# Mutating a nanobody against a Morganella DUF2511 domain-containing protein

Target, the DUF2511 domain-containing protein from Morganella: MKALALIPLLLVGAAQAAPLKTISKFEFGESWPFTREEVMINCREGHALWVINPSTLMSYPLNDVAAEQAKAQKMKVTDLSVILLKRPDDAEKYRDIAPVIEAAEALCGEK

Starting nanobody, numbered sequentially rather than by an antibody scheme: QLQLVESGGGLVQAGGSLRLSCTASGFTFLMGWFRQGPGKEREFVASIFTRGGSTYYADSVKGRFTISRDNAKNTLYLQMNSLKSEDTAVYYCAANPGFLESTENGDVYWGKGTRVTVSS

This is the structural model for those sequences.
């Protein structure tokens, strides 16, 4: 049966699933770039980095790899800027996401 | 298209409990409950990831509501305890079917809602 050791293909996908990690304004302090106080991040195959807002259920690509994978799969993708804070002293610019990218990259080797 | 069917709404007295259910017609990556009270905008209540079972709650319901999921039945639950009049709303099931499996979109799908009325 496919659910048993003979056909563990269903479990192979689950075992290869990238870890999800919650990150927060508390952890990041002044470097926190999002309009929400918590989001989740992951790293998928090929170092595709994603942010998930569990309060809207929406997902956003963090890097070009994720955006290109979504485009190749014909997924509708909403721009990350819709959940970004403006800089305190410059409402024309969004806060820097480099700290979030770094945190998501750290997930790319986890098992 | 992914379809979501809610059930379990009704009239309940304050302090009482109610359990909502939502059955999904296909695989989901992330599911949640939202609600819209009279004269208010729709607001987030709770969400749960299918794999790992991580949960997230709005502050207004923490400690009173419990979101859970039966993965074998593709069914989402919301256990609502210690209900208050402020919890009166239409409750909507919502789902993100996942980005790894979809060639159409990664958008959020919505049920038609189930009405919960909490009386004093």

All structures here were computed, and the effects on binding are estimates that have not been tested in an experiment.

1. Our calculations indicated that A94I, at the base of the binder's CDR3, disfavored complex formation relative to the starting design. A94 had only grazed target L57, and the variant could not be placed on the target reliably. There may have been too little room for a branched side chain, and the starting sequence remained the working design.

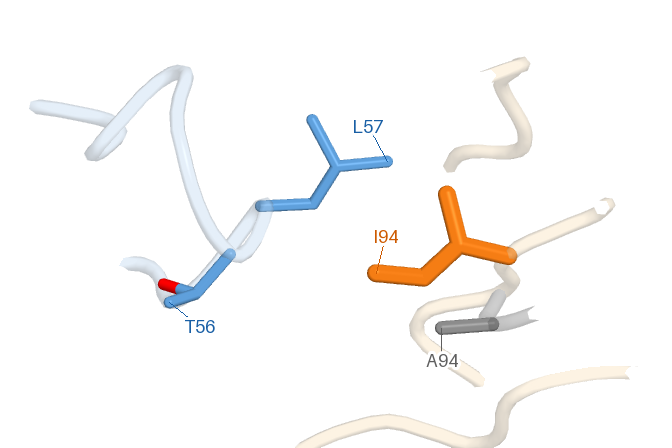
A94I near target T56 and L57, with the old side chain in gray, the new one in orange and target residues in blue. These views use one predicted model apiece and draw its polar contacts as dashes; the text follows the consensus of the predictions, so the two can differ.

2. The S47G mutation, at the start of CDR2, was predicted to compromise affinity and was dropped. Binder S47 had hydrogen-bonded to the backbone of target P54, and the glycine variant gave no dependable binding mode. Glycine has no hydroxyl and loosens the main chain, either of which could have mattered.

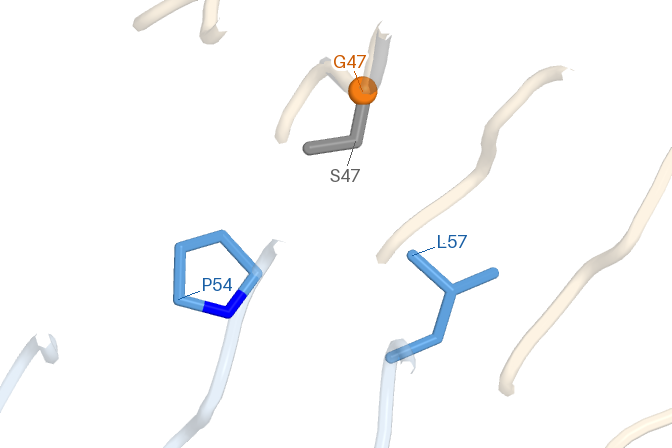
S47G overlaid on the earlier design's pose, with target P54 and L57.

3. Introduced into the binder, S47F/T103L gave a lower predicted affinity and was not kept. Phenylalanine removed the hydroxyl that could bond to target P54, while leucine replaced a CDR3 threonine that had only brushed target Q73 and K74. The modeled complex was too uncertain to interpret, though the result fitted round 2 in suggesting a need for serine at 47.

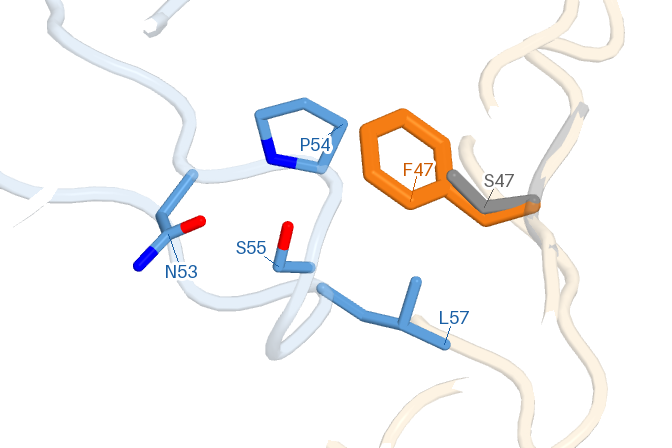
S47F superimposed on the earlier design's pose, beside target N53, P54, S55 and L57.

4. In simulations of the complex, the G32F/F99Y variant was predicted to bind far less favorably than the working design. Binder G32, in the strand after CDR1, had sat just within reach of target L57, and F99 in CDR3 had rested against target M75. No convincing arrangement emerged for the variant. A ring in place of glycine could have crowded L57, but the two mutations were not separated, and both were discarded.

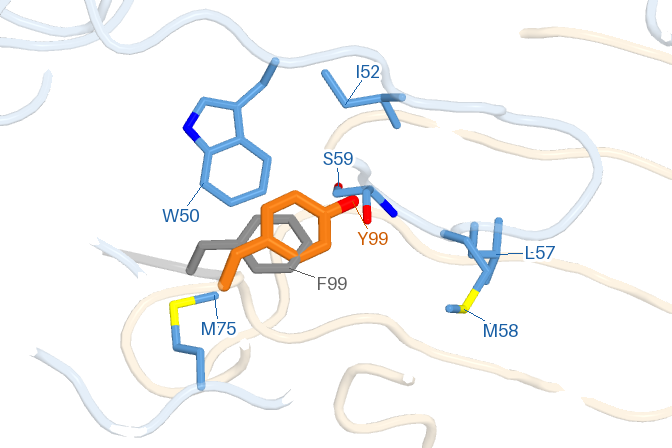
F99Y laid onto the earlier design's pose, among target W50, I52, L57, M58, S59 and M75.

5. The calculations indicated that T103S/D107F, both in CDR3, was roughly neutral toward complex formation. Binder D107 had formed a salt bridge with target K76, whereas F107 lay against target M75 and V77. Position 103 stayed peripheral, and binder Y56 picked up target M40. New hydrophobic contact may have offset the lost charge pair, and the working design stayed unchanged.

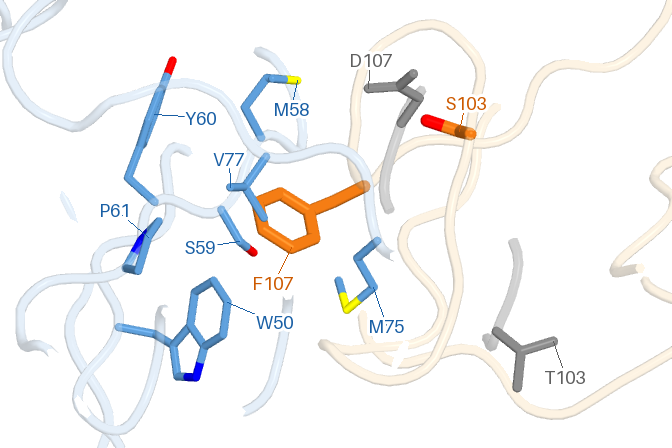
T103S/D107F, with target residues including M58, S59, M75 and V77.

6. The F49M/L100R pair compromised modeled affinity and was set aside. F49 in the binder's CDR2 had covered a hydrophobic patch of target L20, M40 and I52, while L100 in CDR3 had lightly touched target R44 and Q73. An arginine near R44 might have been repelled, but without a trustworthy structure for the variant, neither mutation could be singled out.

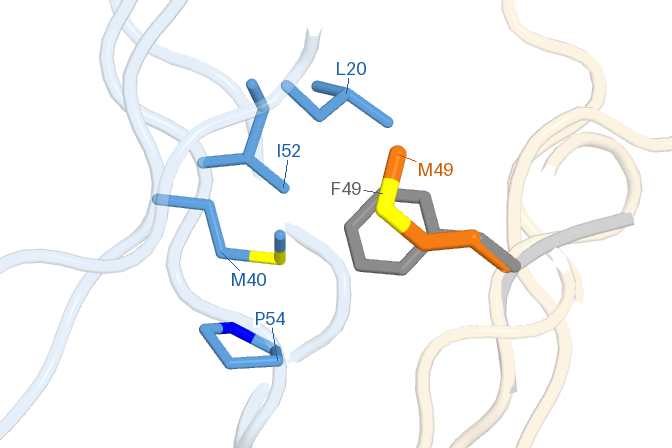
F49M overlaid on the earlier design's pose, with target L20, M40, I52 and P54.

7. Introduced into CDR3, S102L/V108N gave a weaker computed affinity and was rejected. Binder V108 had nestled against target L57 and M58, while S102 had made only glancing contact with target Q73 and M75. The variant's placement was unresolved. A polar amide is plausibly a poor substitute for valine beside two hydrophobic residues, although added bulk at 102 could also have contributed.

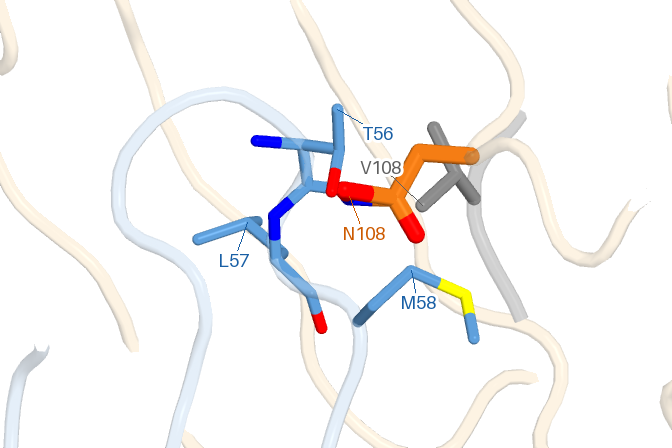
V108N beside target T56, L57 and M58.

8. In simulations, the F49N/S102A variant was predicted to bind more favorably than the working design and replaced it. Of the three target residues that F49 had covered, N49 retained only M40. Meanwhile, A102 settled against target M75, which serine had hardly reached, and binder L30 also gained contact with M40. A methyl group suits a methionine neighbor, and the smaller residue at 49 may have let the binder seat differently, but the gain belonged to the pair.

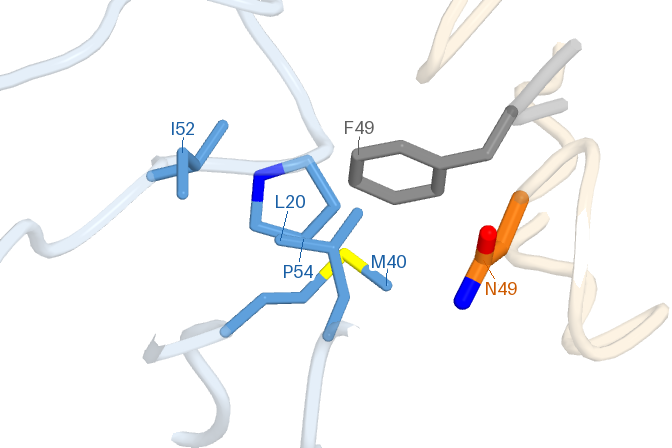
F49N with target L20, M40, I52 and P54.

9. Our calculations indicated that F29L, in CDR1, favored complex formation, and it was carried forward. In the working design from round 8, F29 only skimmed target A17, L20, N42 and R44. Leucine made firmer contact with L20, suggesting that a compact aliphatic side chain fitted this spot better than a flat ring.

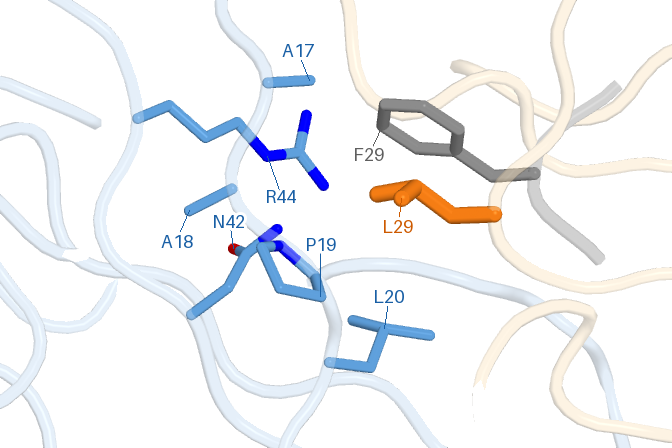
F29L near target A17, A18, P19, L20, N42 and R44.

10. The L30R/V108Y mutations were predicted to compromise affinity severely and were not retained. Both altered hydrophobic contacts, since L30 in the binder's CDR1 had leaned on target M40 and L57, and V108 on target L57 and M58. Modeling found no credible complex. Burying a charge at 30 or fitting a large ring at 108 could each have been costly.

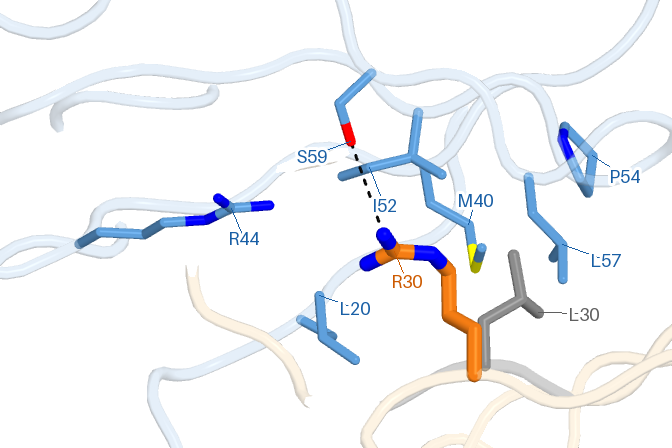
L30R among target residues including M40, R44, I52 and L57.

11. Introduced into CDR2, N49F/G52D gave a much lower predicted affinity, so the working design stood. The restored phenylalanine touched target L20 as well as M40, and position 52 made no lasting contact as either glycine or aspartate. These contacts did not explain so large a loss, although its direction agreed with round 8, where the design with N49 was also preferred.

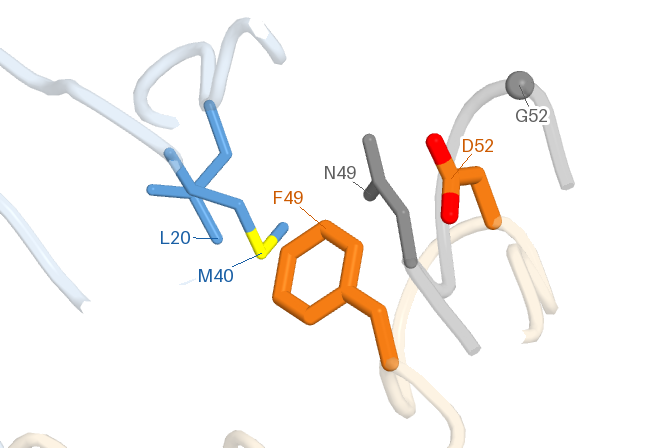
N49F/G52D with target L20 and M40.

12. In simulations of the complex, L29W/A94L was predicted to bind less favorably than the working design and was dropped. W29 reached target A17 and N42 in addition to L20. L94 still only grazed target L57, and the binder's framework residue F34 lost its own contact with L57. As in round 1, extra bulk at 94 may have disturbed the fit around that leucine, though the return of a ring at 29 could have shared the blame.

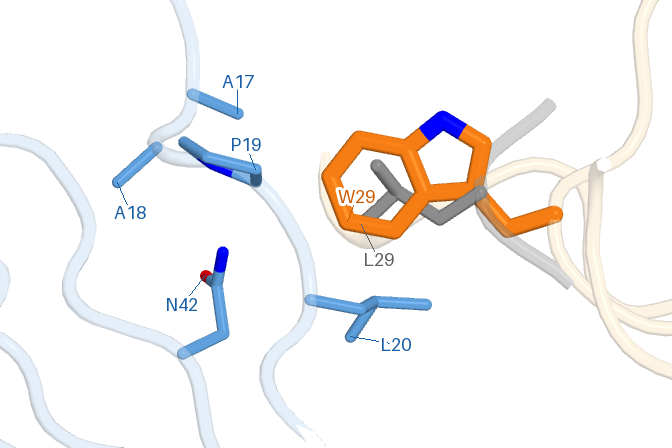
L29W beside target A17, A18, P19, L20 and N42.

13. The calculations indicated that S54F, in CDR2, was about neutral toward complex formation, and it was not adopted. Binder S54 had no consistent partner on the target, and phenylalanine merely brushed target T22. At the rim of the interface, the ring probably buried too little surface to matter.

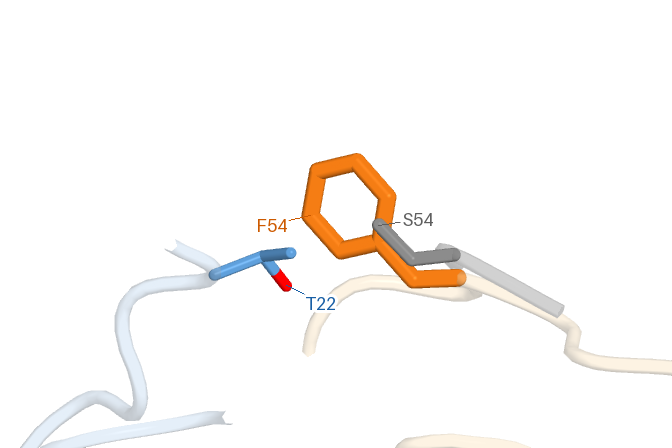
S54F near target T22.

14. The R51Y/F99Y mutations left predicted affinity essentially intact. R51 in the binder's CDR2 had hydrogen-bonded to the backbone of target K111, while Y51 lay against target P19, perhaps an even trade. Position 99 had only slight contact with target R44, with or without the added hydroxyl. Neither mutation was kept, but this tolerance hinted that G32F had been the greater problem in round 4, albeit in a different background.

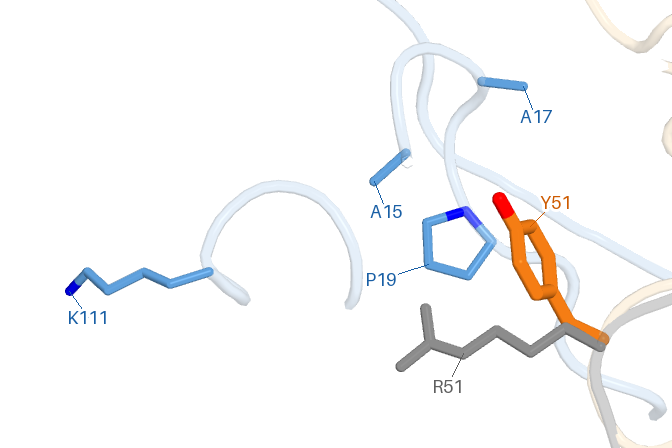
R51Y with target A15, A17, P19 and K111.

15. Introduced into CDR3, T103G/D107N gave an improved modeled affinity and entered the working design. T103 had scarcely reached target K76, whereas G103 formed main-chain hydrogen bonds with the backbones of target K74 and K76. Binder A102 added a backbone bond to target Q73 and contact with K74. N107 stayed against target M75 but lacked the salt bridge to target R44 and the hydrogen bond to target S59 that D107 had been making by this stage. Glycine's flexibility may have let the two backbones pair closely enough to outweigh those losses, though it was never tried alone.

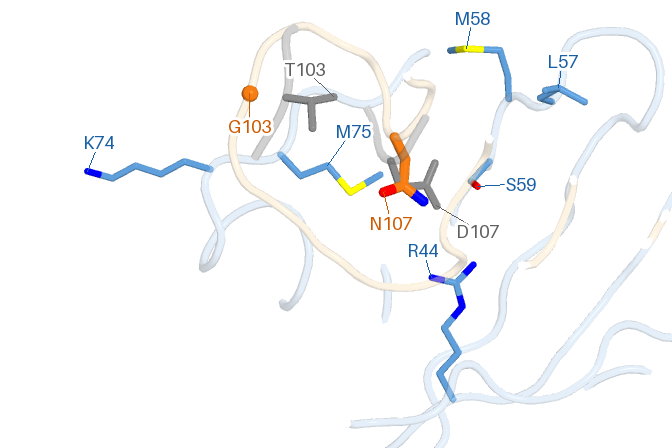
T103G/D107N among target R44, L57, M58, S59, K74 and M75.

16. In simulations, the G32A/G98S variant showed less favorable predicted binding than the working design and was discarded. A32 pressed against target L57, and S98 in CDR3 preserved the bond from its backbone to target R44. Binder N49 gained contacts with target L20, but L100 exchanged target Q73 for R44, and G103 lost its bond to target K74. Even these small side chains may have nudged CDR3 out of its backbone pairing, although either glycine could have been the sensitive one.

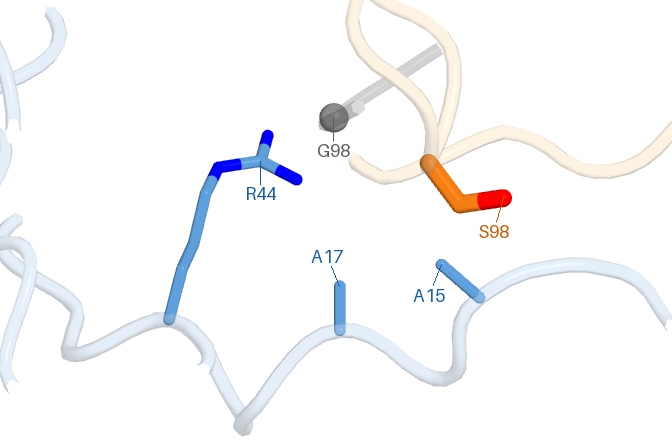
G98S near target A15, A17 and R44.

17. Our calculations indicated that N107T disfavored complex formation, so asparagine stayed. Threonine gave up the contact with target M75 and only skimmed target L57. Farther away, binder A102 lost its bond to target Q73 and its contact with K74, and binder R51 came away from target P19. A short, beta-branched residue may have been unable both to reach M75 and to support the shape of the loop.

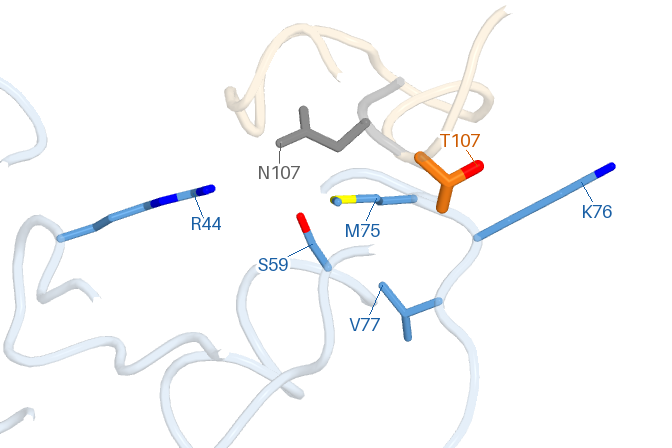
N107T with target R44, S59, M75, K76 and V77.

18. The V108Q mutation reduced computed affinity and was not kept. Glutamine maintained valine's contacts with target L57 and M58 and added a hydrogen bond to the backbone of target T56, while binder L30 gained target P54. The contacts alone therefore did not account for the loss. One possibility is that stripping water from an amide at this hydrophobic site cost more than the new bond returned, which would also fit round 7.

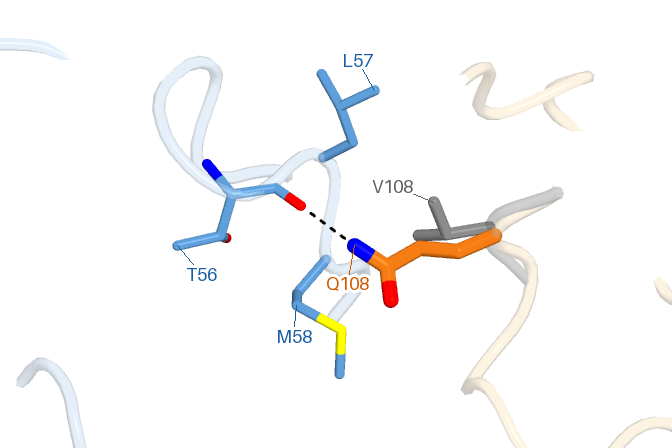
V108Q beside target T56, L57 and M58.

19. Introduced into the binder, L30A/G52D gave a higher predicted affinity and was adopted. A30 kept contact with target M40 but released L57. Where G52 had lacked a stable partner, D52 hydrogen-bonded to both the backbone and the side chain of target T22. Binder N49 also bonded to T22 and to the backbone of target L20, and lay against L20, while binder L29 and R51 lost their respective contacts with target L20 and P19. G52D had made no such bonds alongside L30 and F49 in round 11, so the smaller residues at 30 and 49 may have allowed CDR2 to approach the target.

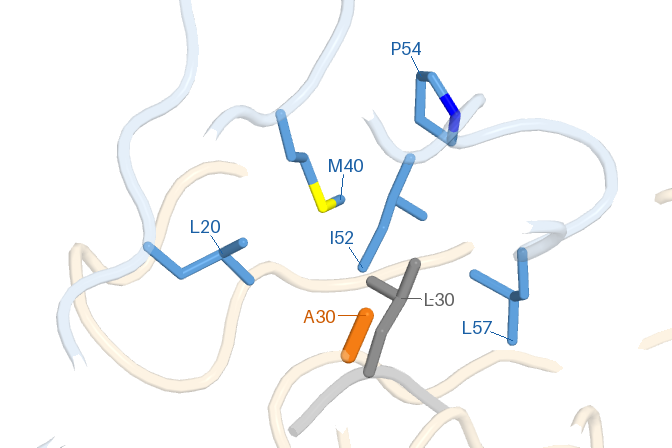
L30A among target L20, M40, I52, P54 and L57.

The best design overall came from round 19. It carried F29L/L30A/F49N/G52D/S102A/T103G/D107N and was predicted to bind far more favorably than the starting nanobody, with a confidently modeled interface.

Final sequence: QLQLVESGGGLVQAGGSLRLSCTASGFTLAMGWFRQGPGKEREFVASINTRDGSTYYADSVKGRFTISRDNAKNTLYLQMNSLKSEDTAVYYCAANPGFLEAGENGNVYWGKGTRVTVSS

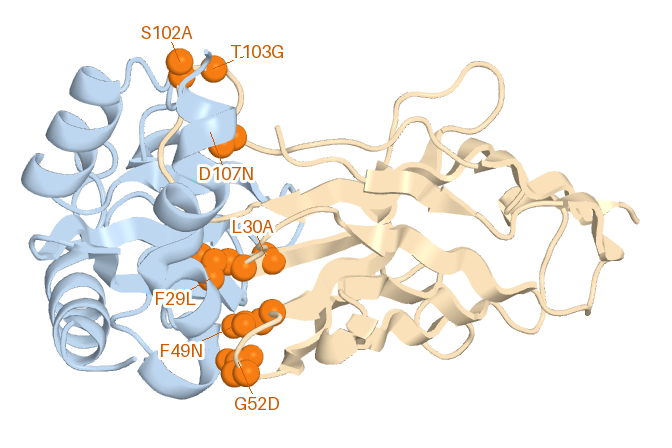
The whole final complex, with the target in pale blue, the binder in pale orange and side chains that differ from the start as orange spheres.

Taken together, the predictions favored a close, mostly hydrophobic fit around target P54 to M58. Binder F34, F44, Y56 and V108 supplied the packing, while S47 and N96 bonded to the target backbone. Of these, only S47 and V108 were varied, and every variant replacing either fared worse. Nearby, the preferred designs had small residues, with glycine at 32 and alanine at 30 and 94.

On either side, the predictions favored hydrogen bonds to the target's main chain. In CDR2, that meant short polar residues, N49 and D52, facing target L20 and T22. In CDR3, it meant a small A102 and a flexible G103 along target K74 to K76, with L100 and N107 against target M75 and the backbone of G98 bonded to target R44. Most of these preferences came from paired mutations and are best read as combinations. Leucine over phenylalanine at 29 was shown on its own, although its contact with target L20 did not persist.

The predictions argued against added bulk at binder positions 32 and 94, amides at 108 and threonine at 107, and less directly against arginine at 30 or 100 and phenylalanine at 49. Variants with new aromatic rings at 51 or 54 brought no modeled benefit, and several variants gained contacts while losing predicted affinity.